Side-chain swaps in a nanobody against a phage gp6-like head-tail connector protein

The starting design is a 122-residue nanobody that sits on a largely helical surface of a phage gp6-like head-tail connector protein from Bacillota. All structures and binding outcomes here are computed predictions, not laboratory measurements.

Target: MIVSLAEAKEWLTVDYDDKDNDIQLLCDSAEAYLFNATGITFDNTNPLAKLYCRVLITDWFDNNGLMTDKVSEKARFSLQSIMLQLQYSYTVDTTTTTGV

Starting design: EVQLQASGGGLVQAGGSLRLSCAASGSDFSIFFMAWYRQSPGKERELVAKSNSRRSVYADSVKGRFTISNDAAKNTVDLQMNSLKPEDTAVYYCNAIASRTSIPYGPPRNVWGQGTQVTVSS

Modelled complex:
């Protein structure tokens, strides 16, 4: 699990419970996408994986039923940038290069 | 690319049933969830139901009467509509969130099918 229901609700500024099943569906779907795109199963300790999921979940929640790509284009650019950083971060191990 | 094909609409008496079906076809795609929306004349498009392989979500107005069935192996989503009311009269649209699975890895996007008319007479 990358994103908890509680985290997603905080990100979406939702303080009521009647969207919980929908938000959980979006969390499931974002995690499935990341595995599909990378072959990697991330967990809740990877901040880039969480950020990627946040962008997807927010776009899907805010644009549910909308057919415009204008907001989605901004989200798509951010997602591509985060994906590149995820792939770099995962392949470089946990070793720092500065020794500080 | 992916395309959605919806079918099963028609005219039915109040209290009757219809089954809508939506199939995704094409190549080089994965689907993350699918949904049915509907739009009545003069109203905004509204969610009816959505589903992935683990969860189903329903609008309050259809809960208990409609059942969404997602078959990820066939890339299909069906909507069984029971106890139909005149208020269910609308154009029903199939929707999927899908992405390309080959390089370059694209972010997920909305895919929409054509509408299918459901008319419920009193």
């Amino acid at each position: 699990m990358i994103v908890s229901l509680a985290e997603a609700k905080e990100w979406l500024t939702v303080d009521y419970d009647d969207k919980d099943n929908d938000i959980q569906l979006l969390c499931d779907s974002a995690e499935a996408y990341l595995f599909n795109a990378t072959g990697i199963t991330f967990d809740n300790t990877n901040p880039l994986a969480k950020l990627y999921c946040r962008v997807l979940i927010t776009d899907w929640f805010d644009n549910n039923g909308l057919m415009t790509d204008k907001v989605s284009e901004k989200a798509r650019f951010s997602l591509q940038s985060i994906m590149l950083q995820l792939q770099y971060s995962y392949t470089v191990d946990t070793t720092t290069t500065t020794g500080v | 690319e992916v395309q959605l094909q919806a079918s099963g609409g028609g005219l039915v008496q109040a209290g009757g049933s219809l089954r809508l079906s939506c199939a995704a076809s094409g190549s080089d795609f994965s689907i993350f969830f699918m949904a049915w929306y509907r739009q009545s004349p003069g109203k905004e498009r509204e969610l009816v139901a959505k589903s992935n392989s683990r969860r189903s979500v329903y609008a309050d107005s259809v809960k208990g009467r409609f059942t969404i069935s997602n078959d990820a192996a066939k890339n299909t989503v069906d909507l069984q509509m029971n106890s139909l009311k005149p208020e269910d009269t609308a154009v029903y649209y199939c929707n999927a969130i899908a992405s390309r699975t080959s390089i370059p890895y694209g972010p997920p996007r909305n895919v929409w099918g054509q509408g299918t008319q459901v008319t419920v007479s009193s």

Numbering runs sequentially along each chain, not by an antibody scheme. In the binder's CDR2 loop, K50 forms a salt bridge with target D22, while R54 and R55 pair with target D28. CDR1 lays F33 against target L25, L26, S29 and W60, and CDR3 covers target Y33, L56, W60, R76 and L79. Each round applies swaps to the working design, the best binder so far.

Round 1 makes K50->Y/V57->G/I97->V, and predicted binding is much weaker than in the starting design. The variant cannot be placed reliably. The swaps remove the charge paired with target D22 and trim side chains that touched target N21, D22 and W60, any of which could matter.

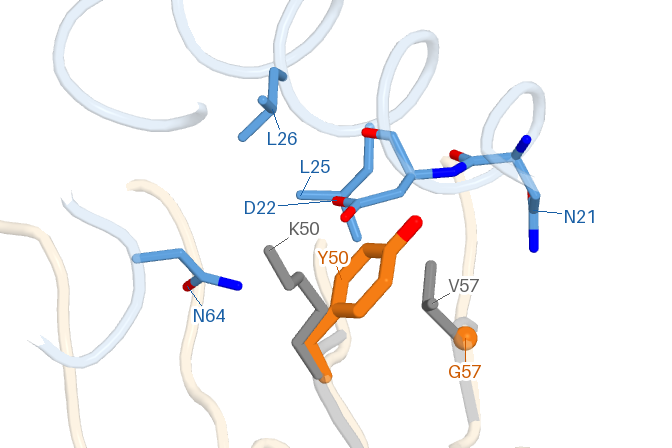
K50->Y/V57->G overlaid on the earlier pose near target N21, D22 and L25, with old side chains gray, new ones orange and target residues blue. Only one of the repeated predictions is pictured each time, with dashes for its possible hydrogen bonds; the text follows the consensus of the predictions, so the two can differ.

In round 2, R54->W/V57->Y/P108->I sharply reduces predicted engagement. No dependable pose emerges. Binder R54 had paired with target D28, and P108 had rested on target Y33, L56 and W60, so lost charge, added bulk or altered loop shape may contribute.

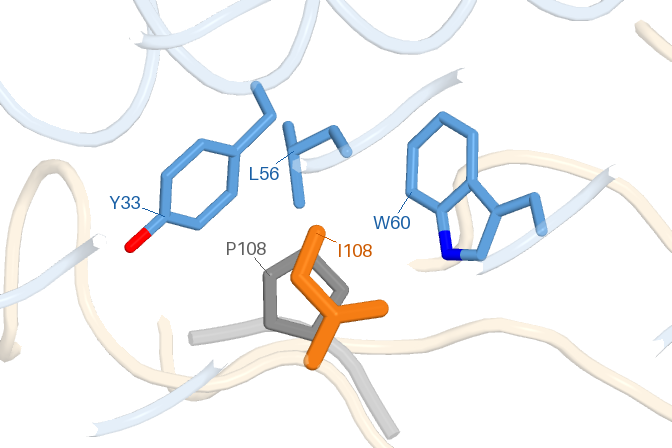
P108->I overlaid on the earlier pose beside target Y33, L56 and W60.

The round 3 mutant, S30->D/F32->I/P107->W, shows enhanced predicted binding and becomes the working design. W107 keeps proline's contacts with target R76 and L79 and adds target Y52, V55, L56 and D59, suggesting that its large ring covers a mostly hydrophobic patch. I32 gives up a backbone hydrogen bond to target S29 but lies against target S29, Y33 and W60. D30 makes no lasting contact. The individual contributions are not separated.

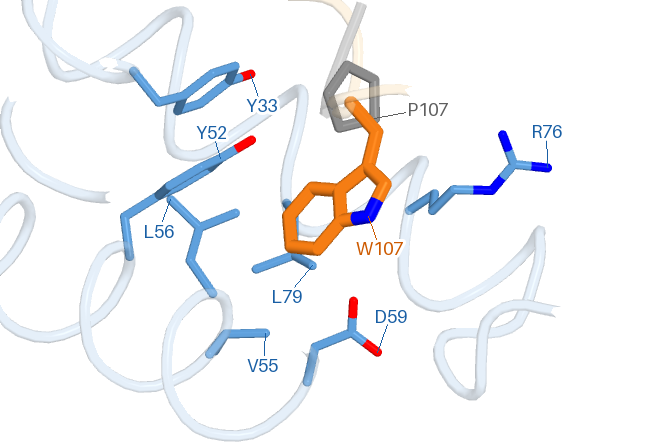
P107->W among target Y52, V55, L56, D59, R76 and L79.

Round 4 examines S99->Y. Modelled binding is enhanced, and the swap is kept. Both side chains touch target Y33, but binder P104 gains a backbone hydrogen bond to target Q80, and binder Y105 now meets target A37 and bonds to target Q87. Tyrosine may help by positioning CDR3, despite some contacts lost elsewhere.

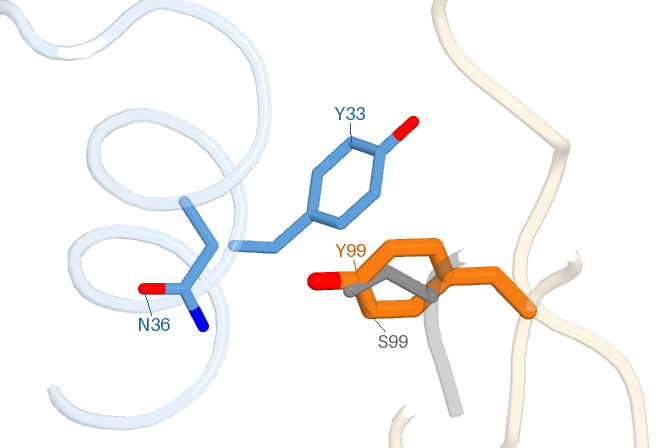
S99->Y beside target Y33 and N36.

Round 5 sets K50->R/N52->V/G106->I against the working design, which holds a large predicted advantage. The salt bridge to target D22 and the backbone bond to target Y33 both survive. Valine, however, loses asparagine's hydrogen bonds to target S29 and the target L25 backbone, a plausible part of the cost.

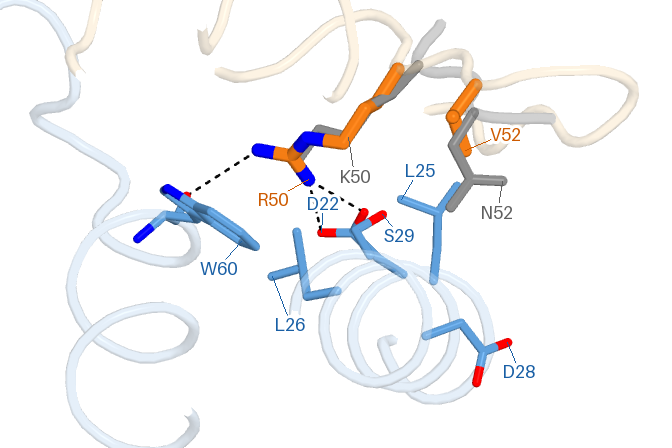
K50->R/N52->V near target D22, L25 and S29.

With S56->D/V57->I/Y99->L in round 6, predicted binding is much weaker. I57 and L99 retain their predecessors' partners, but backbone hydrogen bonds vanish between position 56 and target N21 and between binder P104 and target Q80. A new negative charge may also suit this acidic stretch of the target poorly.

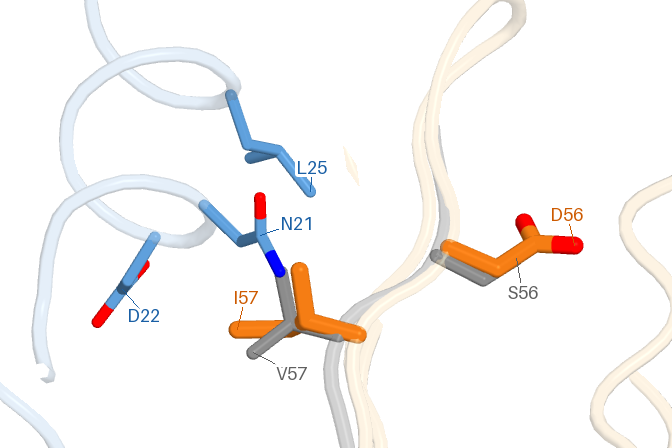
S56->D/V57->I near target N21, D22 and L25.

In round 7, the effect of I32->N/S51->Y/N110->E is a large reduction in computed engagement. The variant finds no convincing placement. Binder S51 and N110 had only grazed the target, whereas I32 lay against target Y33 and W60, rings that a polar amide probably suits less well.

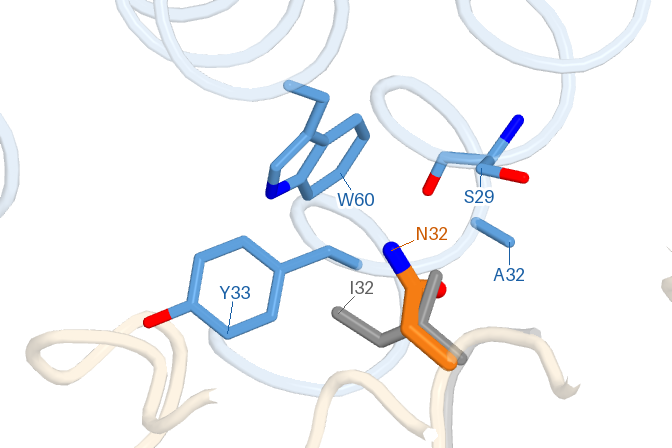
I32->N overlaid on the earlier pose near target S29, Y33 and W60.

The round 8 mutant, K50->Y/S51->F/R54->H, has greatly diminished predicted binding. Positions 50 and 54 lose their salt bridges to target D22 and D28, and the binder shifts, taking I32 and F33 off target W60. New contacts, including a hydrogen bond from Y50 to target D28, apparently do not compensate.

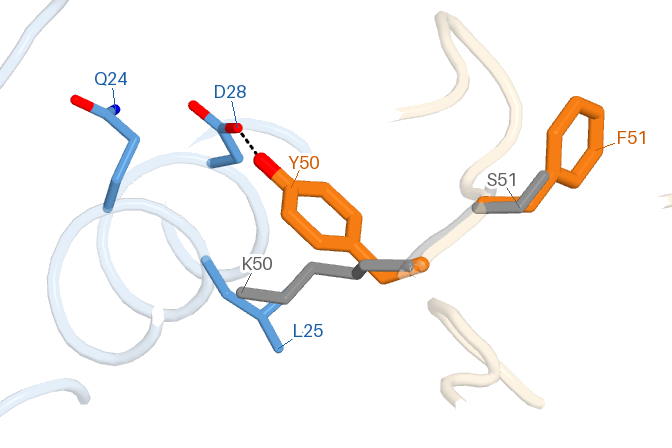
K50->Y/S51->F near target Q24, L25 and D28, with the old binder overlaid on the new pose.

Round 9 examines R55->I/Y99->P/Y105->G, which greatly diminishes modelled binding. I55 still touches target Q24 and L25 but cannot form the salt bridge to target D28. P99 only brushes target Y33, and G105 gives up tyrosine's packing and its hydrogen bond to target Q87. Any of these losses could contribute.

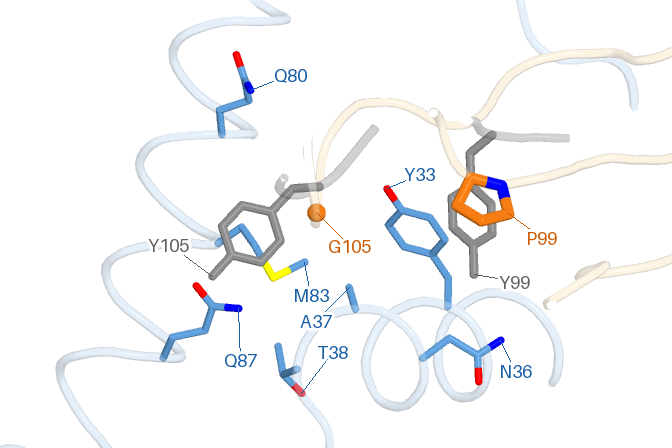
Y99->P/Y105->G near target Y33, A37, M83 and Q87.

In round 10, R55->F/W107->P/P108->G leaves the predicted advantage heavily with the working design. No trustworthy pose results. The swaps remove both a charge facing target D28 and the CDR3 bulk around target L56, probably weakening separate parts of the interface at once.

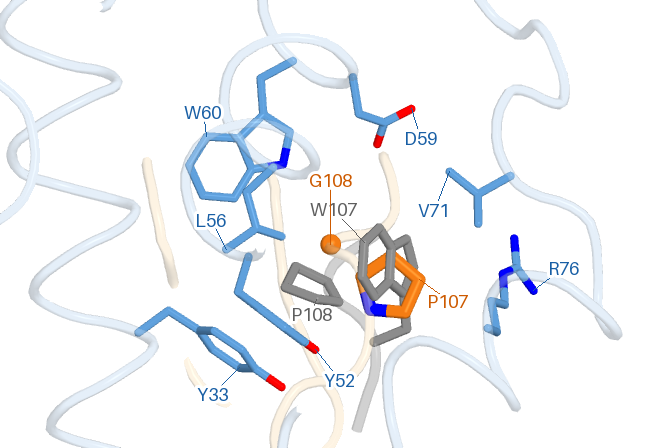
W107->P/P108->G overlaid on the earlier pose near target Y33, Y52, L56 and W60.

Round 11 makes R55->Y/I97->A/Y99->V, and expected binding is much weaker. The variant's position is uncertain, so only the old contacts offer clues: R55 paired with target D28, while I97 and Y99 leaned on target W60 and Y33, which shorter side chains may not reach.

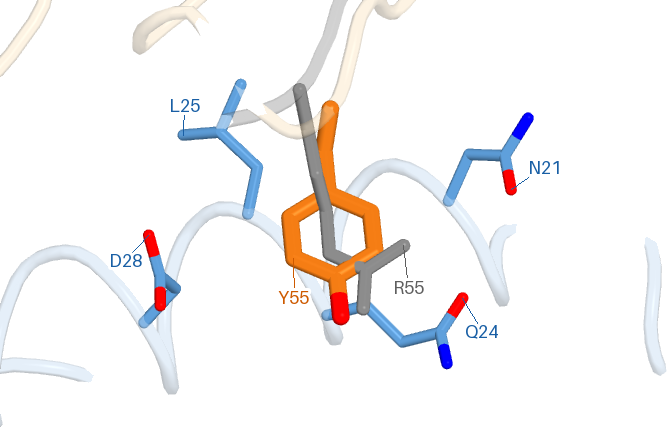
R55->Y near target Q24, L25 and D28.

In round 12, S56->Q/Y99->N/P108->Y gives predicted engagement comparable to the working design, which stays unchanged. Q56 keeps the backbone bond to target N21, and N99 adds a hydrogen bond to target N36. Y108 retains proline's packing partners and bonds to target Y33 and D59. Losses elsewhere, including binder I32 against target W60, may offset these gains.

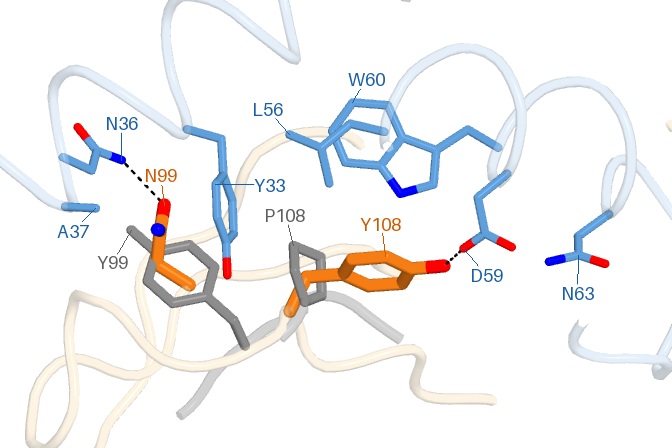
Y99->N/P108->Y near target Y33, N36, D59 and W60.

The round 13 mutant, I32->Q, shows greatly diminished predicted binding. Glutamine still touches target Y33 and W60 but leaves target S29, and framework contacts with target G65 and M67 disappear. This isolated swap suggests that the site prefers a compact nonpolar side chain to a flexible polar one.

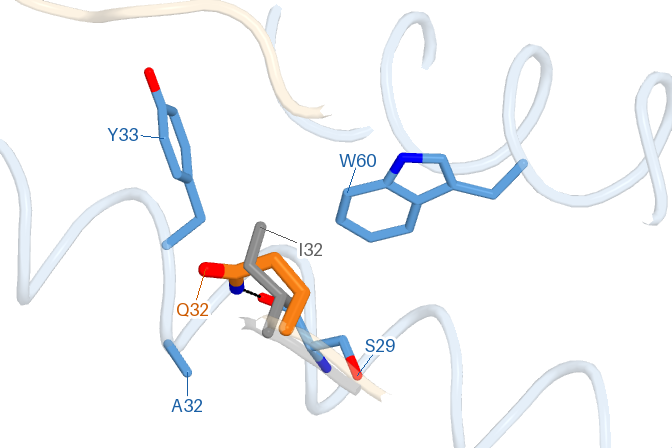
I32->Q beside target S29, Y33 and W60.

Round 14 examines V57->A/I103->L/Y105->G. Predicted binding is enhanced, and all three swaps enter the working design. A57 keeps target N21 and D22 but loses target L25, position 103 still has no stable contact, and G105 only skims the surface that tyrosine covered. Elsewhere, binder Y99 bonds to target N36 and W107 regains target D59, although binder D60 nears the like-charged target D18. Glycine may let the loop settle, but the contacts do not clearly explain the gain.

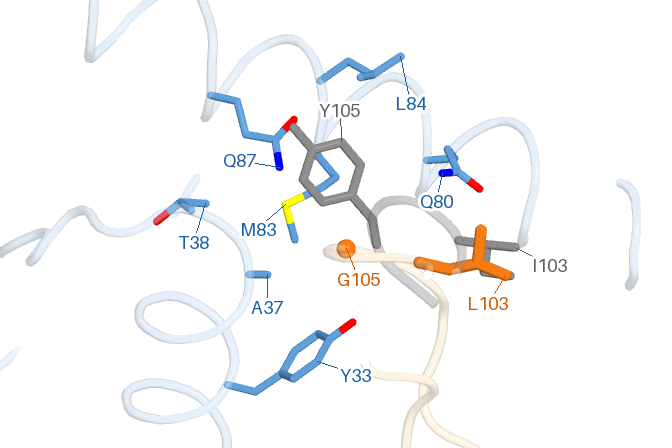
I103->L/Y105->G near target Y33, A37, M83 and Q87.

Round 15 compares F33->D with the working design, which has a large predicted advantage. Aspartate hydrogen-bonds to target S29 but abandons the ring's contacts with target L25, L26 and W60. Placing a charge beside this hydrophobic patch probably costs more than the bond returns.

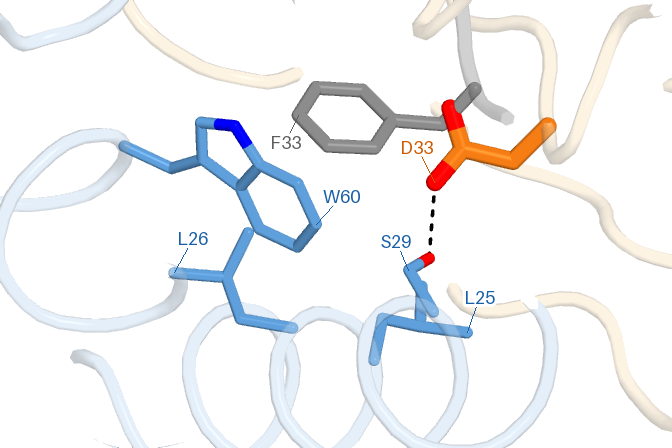
F33->D among target L25, L26, S29 and W60.

With R55->A in round 16, modelled binding is much weaker. No reliable placement remains. Arginine had run along target Q24 and L25 and paired with target D28, so its reach, its charge or both appear important.

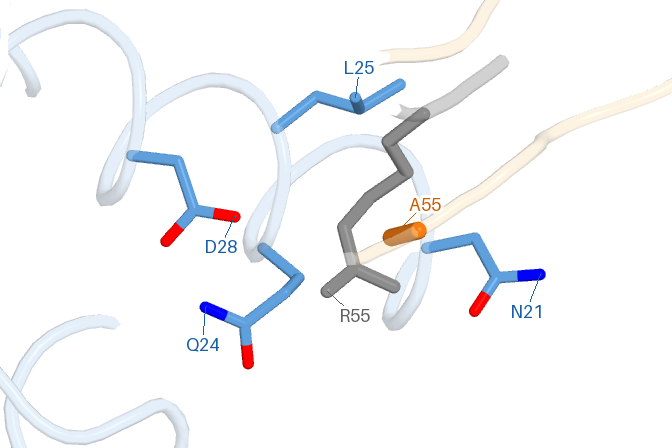
R55->A near target Q24, L25 and D28.

In round 17, A57->M/I97->F/G106->T strongly reduces predicted engagement. The pose is unresolved. Each swap enlarges a contacting residue, so crowding near target N21 and D22, W60 or Y33 is possible, and threonine may also restrict the backbone at position 106.

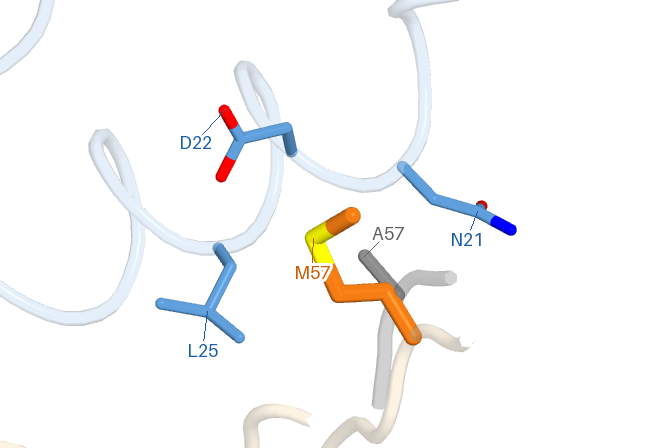
A57->M near target N21, D22 and L25.

The round 18 mutant, A57->V/W107->P/P108->G, has greatly diminished computed binding. V57 recovers target L25, but P107 loses target Y52, V55, L56, D59 and V71, and G108 retains only a glancing contact with target Y33. The lost CDR3 packing is the likely cause, despite a new backbone bond to target W60.

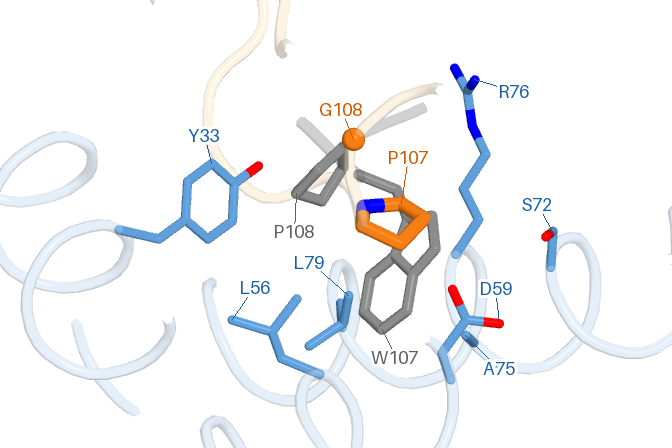
W107->P/P108->G near target Y33, L56, R76 and L79.

Round 19 examines I97->L, and predicted binding is greatly diminished. Leucine still meets target W60, but binder W107 loses target Y52, V55 and D59. Isoleucine's branching close to the backbone may hold CDR3 in the shape that seats W107.

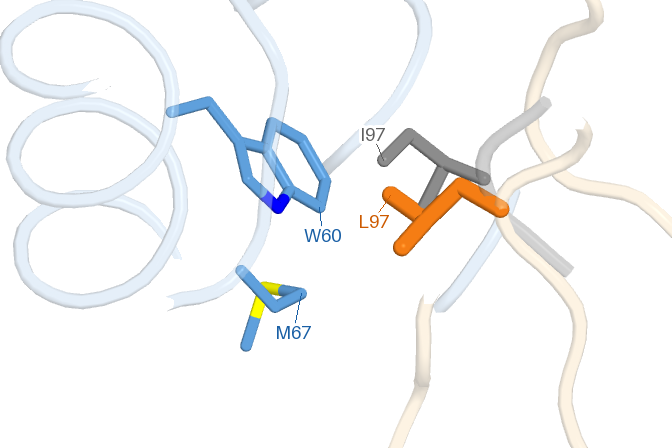
I97->L beside target W60 and M67.

The best design is that of round 14, carrying S30->D/F32->I/V57->A/S99->Y/I103->L/Y105->G/P107->W. Its predicted binding is far better than the starting design's, with moderate confidence in the modelled interface.

Final design: EVQLQASGGGLVQAGGSLRLSCAASGSDFDIIFMAWYRQSPGKERELVAKSNSRRSAYADSVKGRFTISNDAAKNTVDLQMNSLKPEDTAVYYCNAIAYRTSLPGGWPRNVWGQGTQVTVSS

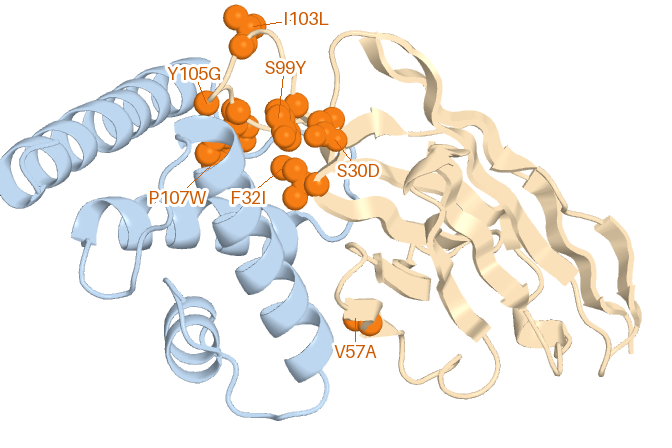
The final complex, with the target pale blue, the binder pale orange and side chains that differ from the start shown as orange spheres.

The predictions favor a binder that covers the target's hydrophobic surface around L25, Y33, L56 and W60. Single swaps support isoleucine over glutamine at binder position 32, phenylalanine over aspartate at 33, isoleucine over leucine at 97 and tyrosine over serine at 99. Grouped swaps suggest a large aromatic side chain at 107 and a ring, proline or tyrosine, at 108. Small residues suffice at binder positions 57, 105 and 106.

On the target's acidic side, the predictions favor binder R55 opposite target D28 and, less directly, binder K50 opposite target D22, with binder N52 hydrogen-bonding to target S29. They disfavor removing those positive charges, placing polar side chains at binder positions 32 and 33, and shrinking 107 and 108 together.